# Nanobody variants against an IraD/Gp25-like domain

The target is an IraD/Gp25-like domain-containing protein, and the chain used here may be a single domain of it. The binder is a nanobody (VHH).

Target sequence: MNGVNNRTGKRLSGVAHLRQSVSDILTTPIGSRVLVRDYGSDLFSLVDNPRDDLTRLQIIAASATALARWETRLKVRRVLVSFPEGESGCVLDIEGINKETNLPVRTGDITIYGKQL

Starting nanobody: QVQLQESGGGLVQPGGSLRLSCAASGFTFSNYGMSWVRQAPGEGREWVSVITSDGSRTYYVDSVKGRFTIARDNVKNTLYLLMDSLKSDDTAVYYCAKFEKLSGGYFAIYWGQGTQVTVSS

The predicted pose of the binder on its target:
Amino acid sequence: MNGVNNRTGKRLSGVAHLRQSVSDILTTPIGSRVLVRDYGSDLFSLVDNPRDDLTRLQIIAASATALARWETRLKVRRVLVSFPEGESGCVLDIEGINKETNLPVRTGDITIYGKQL
Amino acid sequence: QVQLQESGGGLVQPGGSLRLSCAASGFTFSNYGMSWVRQAPGEGREWVSVITSDGSRTYYVDSVKGRFTIARDNVKNTLYLLMDSLKSDDTAVYYCAKFEKLSGGYFAIYWGQGTQVTVSS
């Protein structure tokens, strides 16, 4: 190492770091982290429910709640909830505003796996 | 334009009751699911309750089940939150939120300005 701390990916991809945080929060079940037991989302309790309007609204609310608690740099504007045919669970697409830059950000293909079998 | 105006907040003692209202205008209220959200000082926002567009189904977070009731009047374009057995932990700014269904299955989230609820002895 030549003494230059070049974290090019980290330094040039602040948005990528935000996107990773969003995905990590939503895909981590609450209670699954030993040192931070309330970290994550309650989405896993919802995705095996009937695929109706109430379940969709609950998933949106649970997503927004988890992100508001754990990723304060993001203002959530839009949520897409997709229910893949033939599989349990859902896929989320989050659109919002990065509060630090005031620029739009999107994180898609966030998969919340349901109970298999 | 979408407008959501909350009212009915105030100071109340523990065990008391309040009814919050959210007057909605600028859209066809009966087409959209709605929710109540609260934010206590120094905390993130917490989704409190959700109601479907026709009012036929509701959801409550565990901390308010049995104490709070969400309701809507699609004739008067008004969303309500009936709060009973209030506790100091219920102190927060309460926001009305609209879920707007967009093309492609996306939902936009619109917020009101909020109304303050303070529960203290």
């Amino acid at each position: 190492m030549n003494g230059v701390n070049n974290r090019t990916g980290k330094r040039l991809s602040g948005v990528a770091h935000l996107r990773q945080s969003v995905s990590d929060i939503l895909t981590t079940p609450i209670g699954s982290r030993v040192l931070v037991r309330d970290y994550g989302s309650d989405l896993f309790s919802l995705v095996d429910n009937p695929r109706d309007d109430l379940t969709r609204l609950q998933i949106i609310a649970a997503s927004a709640t988890a992100l508001a608690r754990w990723e304060t740099r993001l203002k959530v504007r839009r949520v897409l909830v997709s229910f893949p045919e033939g599989e349990s669970g859902c896929v989320l697409d989050i659109e919002g505003i990065n509060k630090e830059t005031n620029l739009p950000v999107r994180t898609g293909d966030i998969t919340i796996y349901g109970k298999q079998l | 334009q979408v407008q959501l105006q909350e009212s009915g907040g105030g100071l109340v003692q523990p065990g008391g009751s309040l009814r919050l209202s959210c007057a909605a205008s600028g859209f066809t209220f009966s087409n959209y699911g709605m929710s109540w959200v609260r934010q206590a000082p120094g905390e993130g926002r917490e989704w409190v309750s959700v109601i479907t567009s026709d009012g036929s189904r509701t959801y409550y977070v565990d901390s308010v089940k049995g104490r709070f009731t969400i309701a809507r009047d699609n004739v008067k374009n008004t969303l309500y939150l009936l709060m009973d057995s209030l506790k100091s932990d219920d102190t927060a700014v309460y926001y009305c939120a609209k879920f707007e269904k967009l093309s492609g299955g996306y939902f936009a989230i619109y917020w009101g300005q909020g109304t303050q609820v303070t529960v203290s002895s």

The site has a helical part, including target Leu54, Leu57, Ile60, Ala61, Ala64 and Thr65, and a strand part, including Val76 to Leu80, Asp93 and Glu95. In the starting design, the binder's CDR2 and framework Trp47 lie against the helical part, while CDR3 reaches both. Residues are numbered sequentially along each chain, not by an antibody scheme.

All structures and effects on binding described here come from computation, not experiment. Each candidate is compared with the parent sequence, meaning the best design up to that point.

## 1. F99I

F99I is predicted to weaken binding and is not kept. In the parent sequence, Phe99 of CDR3 rests against target Leu57 and Ile60. Isoleucine is also hydrophobic, but it is shorter and branches near the backbone, so it may not reach this patch. The candidate cannot be placed reliably on the target, leaving its contacts unknown.

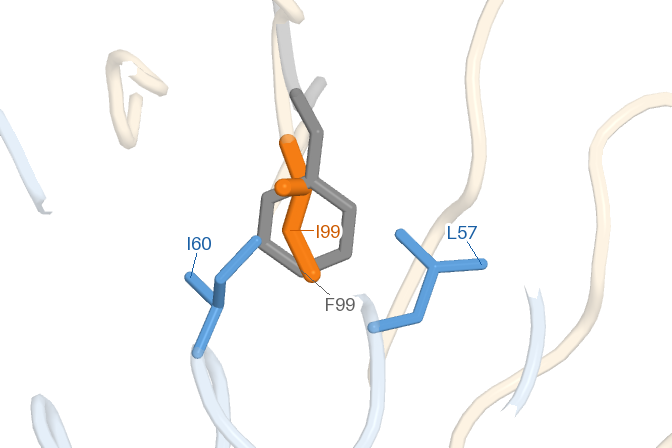
F99I beside target Leu57 and Ile60, with the old side chain in gray, the new one in orange and target residues in blue. The close-ups each come from a single predicted structure, whose polar contacts are dashed; the text follows the consensus of the predictions, so the two can differ.

## 2. F107Y

F107Y is predicted to strengthen binding, and this candidate becomes the parent sequence. Phe107 in CDR3 lies against target Arg56 and Ile60 and makes a backbone-to-backbone hydrogen bond with Val79. Tyrosine keeps these contacts and adds Leu57. Its hydroxyl-tipped ring plausibly suits a spot where hydrophobic and charged residues meet. Elsewhere, binder Trp47 trades packing on target Ala64 for Ala62 and loses a hydrogen bond to Thr65.

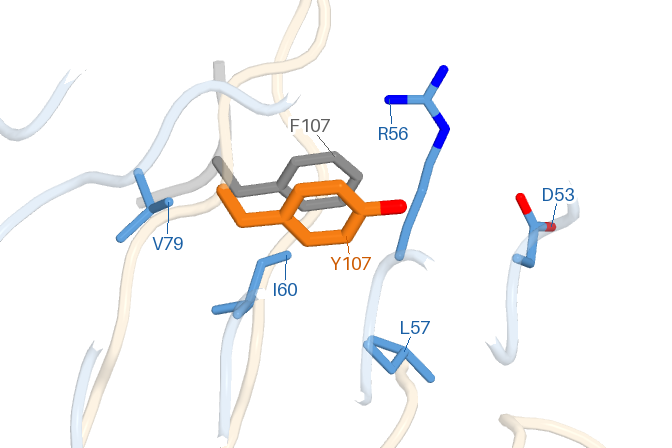
F107Y among target Asp53, Arg56, Leu57, Ile60 and Val79.

## 3. V50K

With V50K, the modelled interaction gets weaker. Val50 in CDR2 sits against target Leu57, whereas lysine finds no stable partner. The binder shifts: its Trp47 leaves target Ala61 and Ala62 for Leu54, its Thr52 loses Leu54, and its Ile109 gains Val79. A long, charged side chain is probably hard to accommodate against this hydrophobic face.

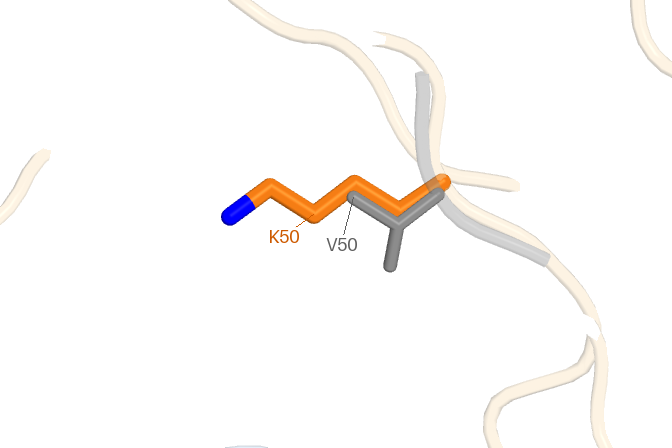
V50K with the old binder laid onto the new pose and no target residue close enough to draw.

## 4. Y107L

Y107L scores below the parent sequence. Binder Tyr107 spans target Arg56, Leu57 and Ile60 while its backbone pairs with Val79. The leucine candidate yields no dependable model of the complex, so it is unclear which contacts survive. Hydrophobic character alone may be a poor substitute for a broad, flat ring.

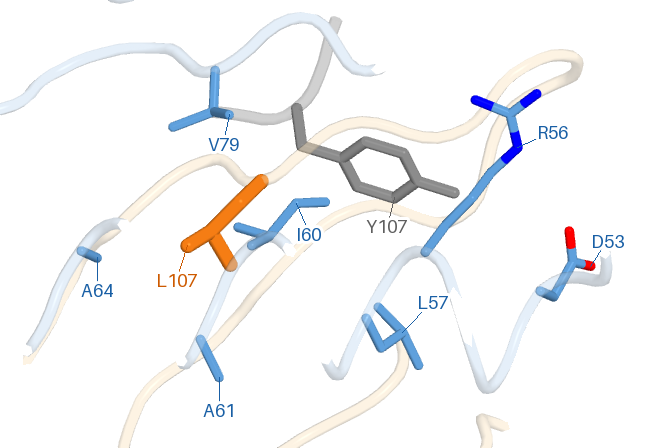
Y107L laid onto the earlier design's pose, near target residues including Arg56, Leu57, Ile60 and Val79.

## 5. Y107M

Y107M is expected to reduce affinity. Methionine is longer and more flexible than leucine, but it too lacks the ring that covers target Arg56, Leu57 and Ile60. The binding geometry is again uncertain, so a preference for an aromatic residue is inferred from the ranking.

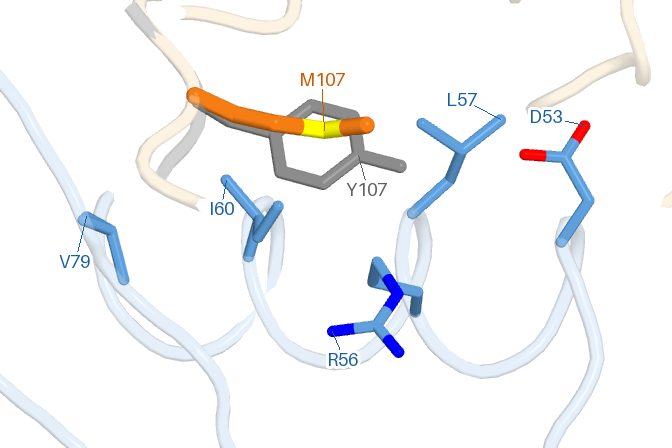
Y107M with target Asp53, Arg56, Leu57, Ile60 and Val79.

## 6. F99L

The F99L candidate is predicted to bind worse. In the current parent sequence, binder Phe99 touches target Leu57, Ile60 and Ala61. Leucine offers less surface to this patch, which may matter in this sequence context, but the candidate's position is too uncertain to assign contacts.

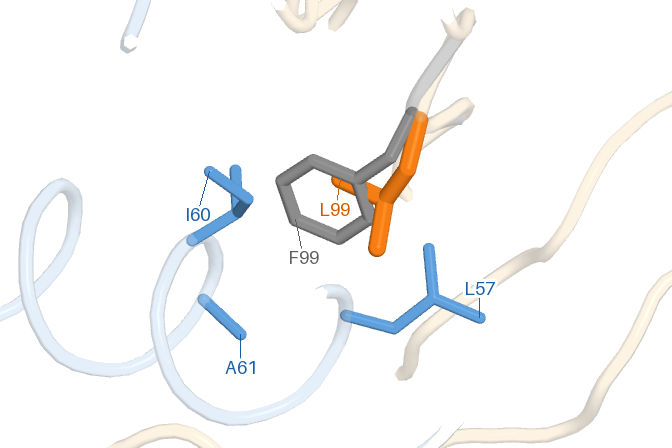
F99L next to target Leu57, Ile60 and Ala61.

## 7. G105W

G105W is predicted to weaken binding. Gly105 in CDR3 only grazes target Val79, Leu80 and Val81, and with tryptophan no trustworthy arrangement of the complex emerges. Light contact need not mean spare room: the large ring may crowd the target strand, or the loop may need glycine's backbone freedom.

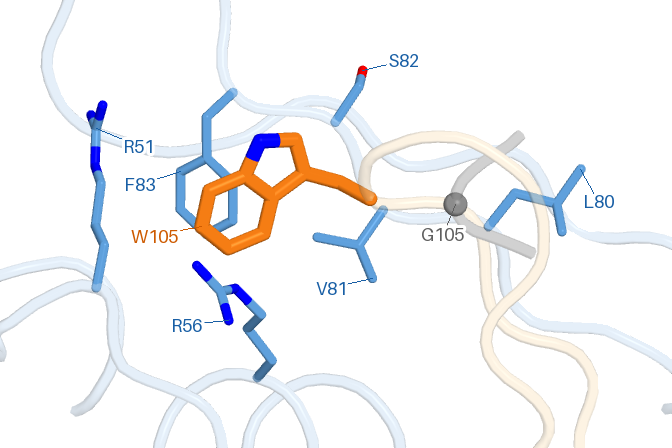
G105W with target Arg51, Arg56 and the stretch from Leu80 to Phe83.

## 8. G105T

G105T scores below the parent sequence, so glycine stays. Threonine turns a glancing contact with target Val81 into real packing, but the neighbouring binder Tyr106 loses its hydrogen bond to target Asp93. Together with the tryptophan result, this suggests that a side chain here disturbs the loop more than it helps.

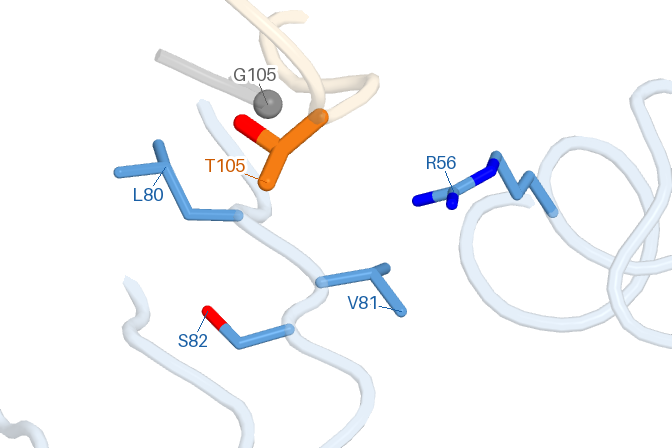
G105T near target Arg56, Leu80, Val81 and Ser82.

## 9. Y107D

Y107D is expected to reduce affinity. Aspartate retains the backbone bond to target Val79 and the contact with Ile60, but gives up Arg56 and Leu57. No salt bridge to Arg56 appears despite the opposite charges. Binder Trp47 also loses target Ala62, and binder Tyr106 its hydrogen bond to Asp93. As with leucine and methionine, the missing ring is a likely cause.

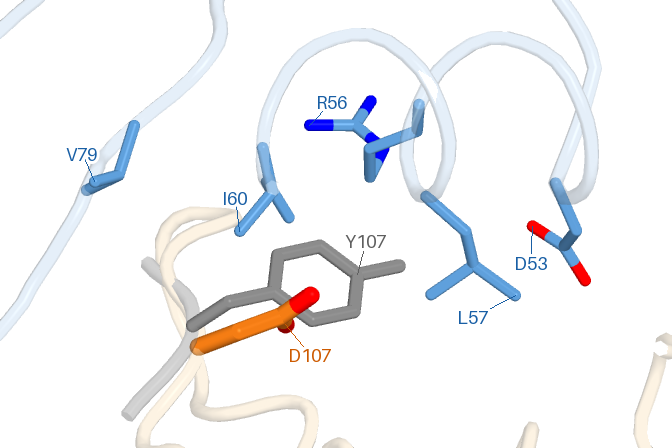
Y107D alongside target Asp53, Arg56, Leu57, Ile60 and Val79.

## 10. G33L

With G33L, the modelled interaction gets much weaker. Gly33 in CDR1 just brushes target Leu57, and the leucine candidate has no reliably predicted placement. Binder Val50, Phe99 and Tyr107 already gather around Leu57, so added bulk may crowd them.

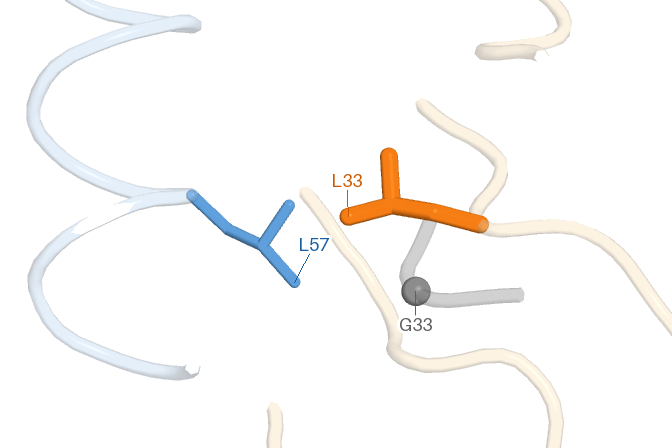
G33L beside target Leu57.

## 11. G104S

G104S is expected to enhance affinity and joins F107Y in the parent sequence. This CDR3 position makes only marginal contact with target Leu80, whether it holds glycine or serine. The contacts therefore do not explain the gain, though serine could restrict the loop's flexibility in a useful way.

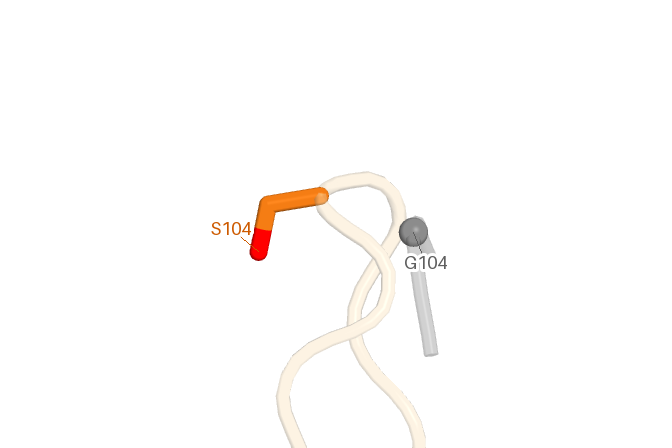
G104S, with no target residue near enough to be drawn.

## 12. Y32V

Y32V is predicted to bind far better and is carried forward. Neither tyrosine nor valine at this CDR1 position has a persistent contact with the target. The gains appear in the binder's framework, where Trp47 now meets target Leu46 and Trp111 meets Ala64. The effect seems indirect, perhaps because a smaller residue lets the loops, and with them the whole binder, settle differently.

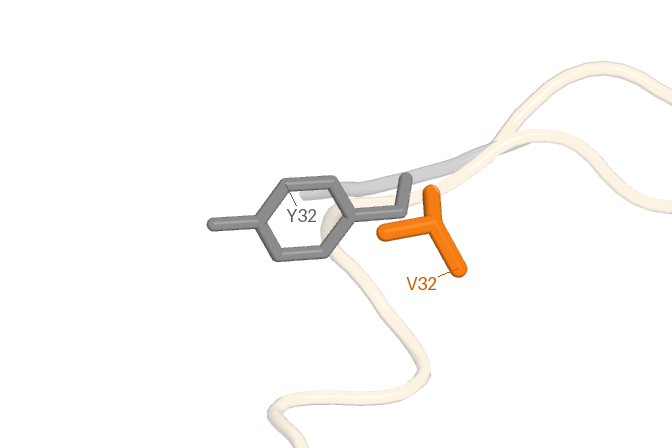
Y32V, with no target residue within drawing range.

## 13. S104E

S104E scores far below the parent sequence. Glutamate, like serine, hardly touches target Leu80, while binder Arg45 in the framework loses its packing against target Thr65. The local contacts do not account for so large a drop. Glutamate's length or charge may be unwelcome in a loop that approaches target Asp93 and Glu95.

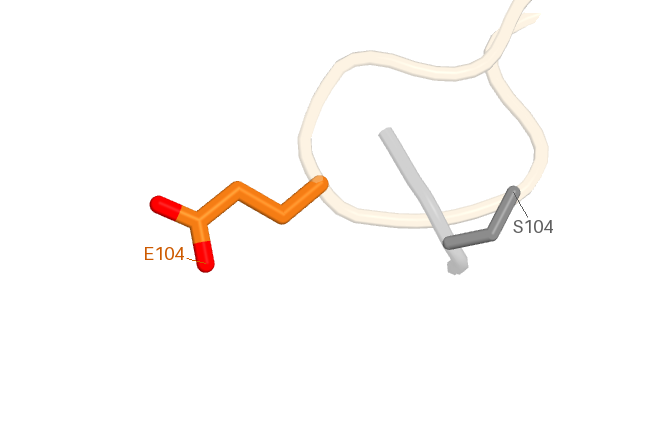
S104E with the old binder superposed on the new pose and no target residue close enough to show.

## 14. T52F

T52F is predicted to weaken binding. Thr52 in CDR2 contacts target Leu54, whereas phenylalanine reaches Leu57 instead. In the binder's framework, Val37 loses target Thr65, and Trp47 loses Leu46 and Ala62. A ring at the already well-covered Leu57 appears to come at the expense of fit elsewhere.

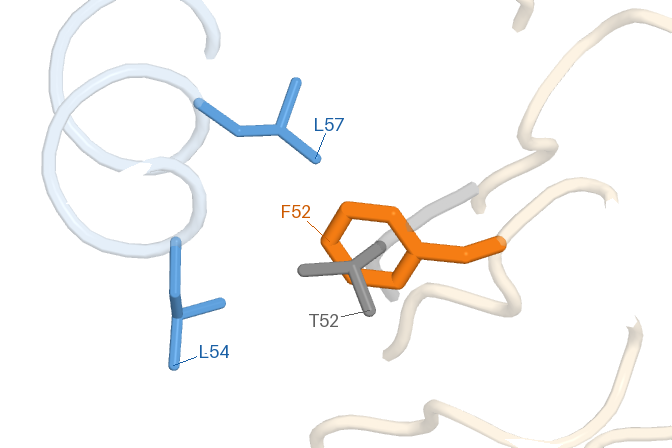
T52F with target Leu54 and Leu57.

## 15. I109N

I109N is expected to reduce affinity sharply. Ile109 in CDR3 links both parts of the site, with its side chain on target Ile60 and its backbone hydrogen-bonded to that of Arg77. Asparagine loses both interactions and only skims Arg77 and Arg78. The binder moves, its Val37 and Arg45 leaving target Thr65 as its Trp47 gains Ala64. A polar amide probably cannot supply the hydrophobic packing that holds this segment in place.

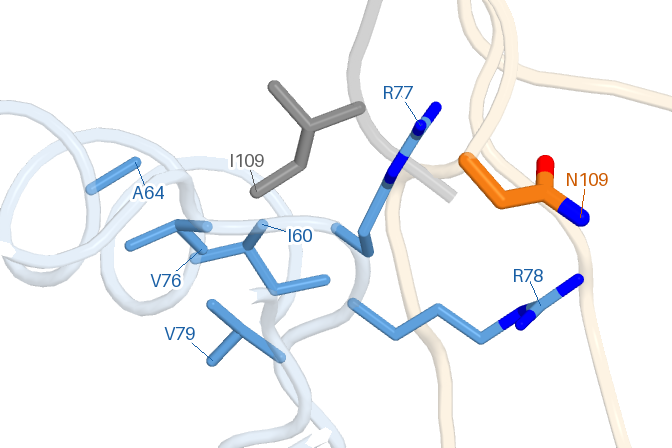
I109N near target Ile60, Ala64 and Val76 to Val79.

## 16. I109W

I109W scores about level with the parent sequence, which keeps isoleucine. Tryptophan retains target Ile60 and spreads onto Ala64, Val76, Arg77 and Val79, but the backbone bond to Arg77 is gone. The binder's framework contacts also rearrange: Glu46 and Trp47 gain interactions with target Thr65, while Val37 loses Thr65 and Glu43 loses a salt bridge to target Arg69. The gains and losses appear to cancel.

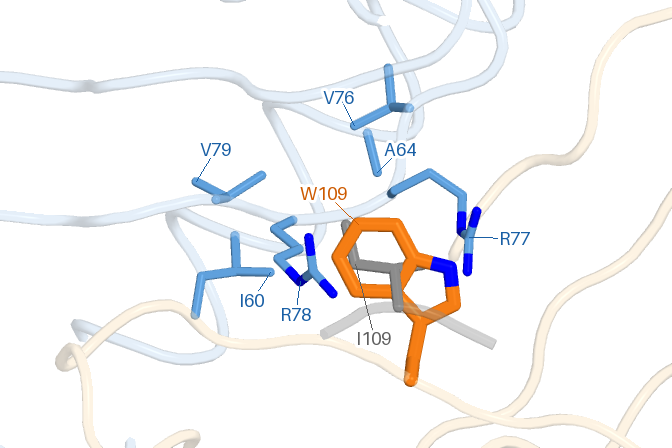
I109W with target Ile60, Ala64 and Val76 to Val79.

## 17. V50T

The V50T candidate is predicted to bind worse. Threonine has nearly the shape of valine and still meets target Leu57, although binder Trp47 loses target Ala62. Swapping a methyl for a hydroxyl likely carries a cost against a hydrophobic surface. Lysine and threonine thus both point to a preference for a nonpolar residue here.

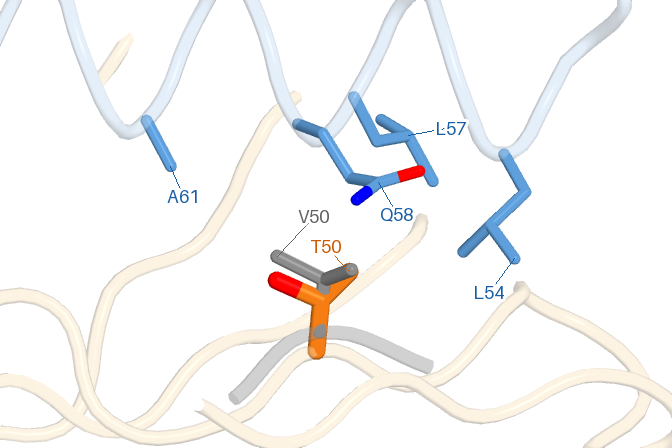
V50T among target Leu54, Leu57, Gln58 and Ala61.

## 18. L102Y

With L102Y, the modelled interaction gets far weaker. Leu102 in CDR3 has only slight contact with target Arg78 in this parent sequence, and tyrosine packs against it more fully. However, binder Tyr106 no longer packs against target Asp93, and binder Arg45 loses Thr65. Making room for the ring may unsettle more valuable contacts.

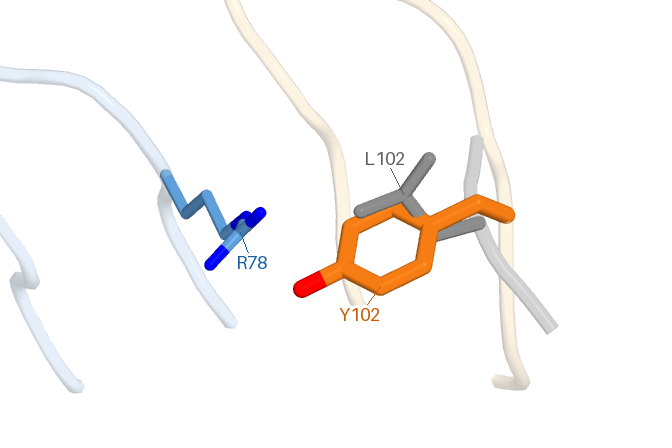
L102Y beside target Arg78.

## 19. F99L

F99L, now made in a parent sequence carrying G104S and Y32V, leaves predicted binding about unchanged and is not adopted. Binder Phe99 covers target Leu57, Ile60 and Ala61, while leucine keeps only Leu57. The same change scores below its parent in candidate 6, so its cost seems to depend on the rest of the binder.

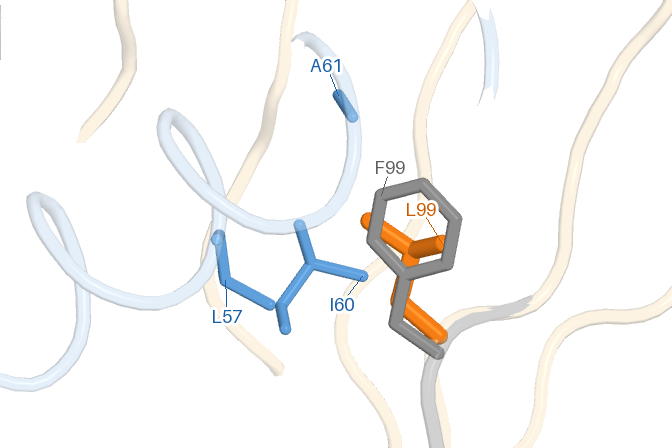
F99L shown with target Leu57, Ile60 and Ala61.

## The resulting design

The best design overall is candidate 12, which carries Y32V+G104S+F107Y. It is predicted to bind far better than the starting nanobody, and its interface is modelled with confidence.

Final nanobody: QVQLQESGGGLVQPGGSLRLSCAASGFTFSNVGMSWVRQAPGEGREWVSVITSDGSRTYYVDSVKGRFTIARDNVKNTLYLLMDSLKSDDTAVYYCAKFEKLSSGYYAIYWGQGTQVTVSS

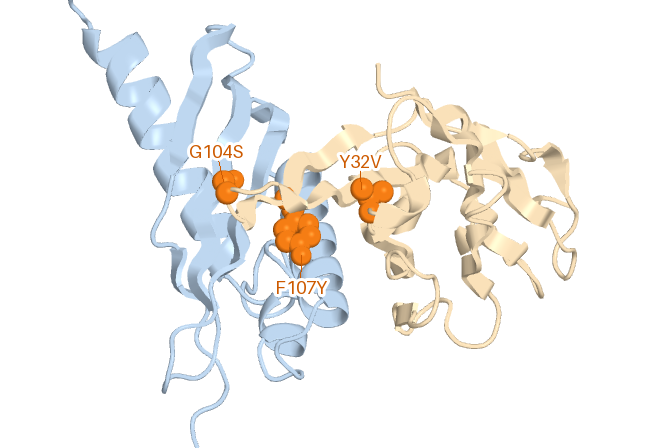
The whole final complex, with the target in pale blue, the binder in pale orange and side chains that differ from the start as orange spheres.

## What the predictions favor

The predictions favor a binder that covers the hydrophobic helix face around target Leu57 and Ile60 while pairing its CDR3 backbone with target Arg77 and Val79. On the binder, position 107 does best with an aromatic ring, preferably tyrosine. Position 109 calls for a hydrophobic residue, with isoleucine and tryptophan about equal, and position 50 for nonpolar valine. Phenylalanine is the most dependable choice at 99, although leucine matches it in the final background.

Other binder residues contribute to the modelled interface but are not varied here. Tyr106 lies across the target strands and hydrogen-bonds to Asp93 and Glu95, Arg57 forms a salt bridge with target Asp52, and Tyr59 covers target Leu54 and Gln58. Framework Val37, Arg45, Trp47 and Trp111 pack along the helical surface, and Glu43 pairs with target Arg69.

Around this core, the predictions favor modest side chains on the binder: valine at 32, glycine at 33 and 105, serine at 104 and threonine at 52. They argue against added bulk at 33, 52, 102 and 105, against the charged residues tried at 50, 104 and 107, and against polar replacements at 50 and 109. A new local contact is a poor guide by itself, since it can come with the loss of packing or hydrogen bonds elsewhere in the interface.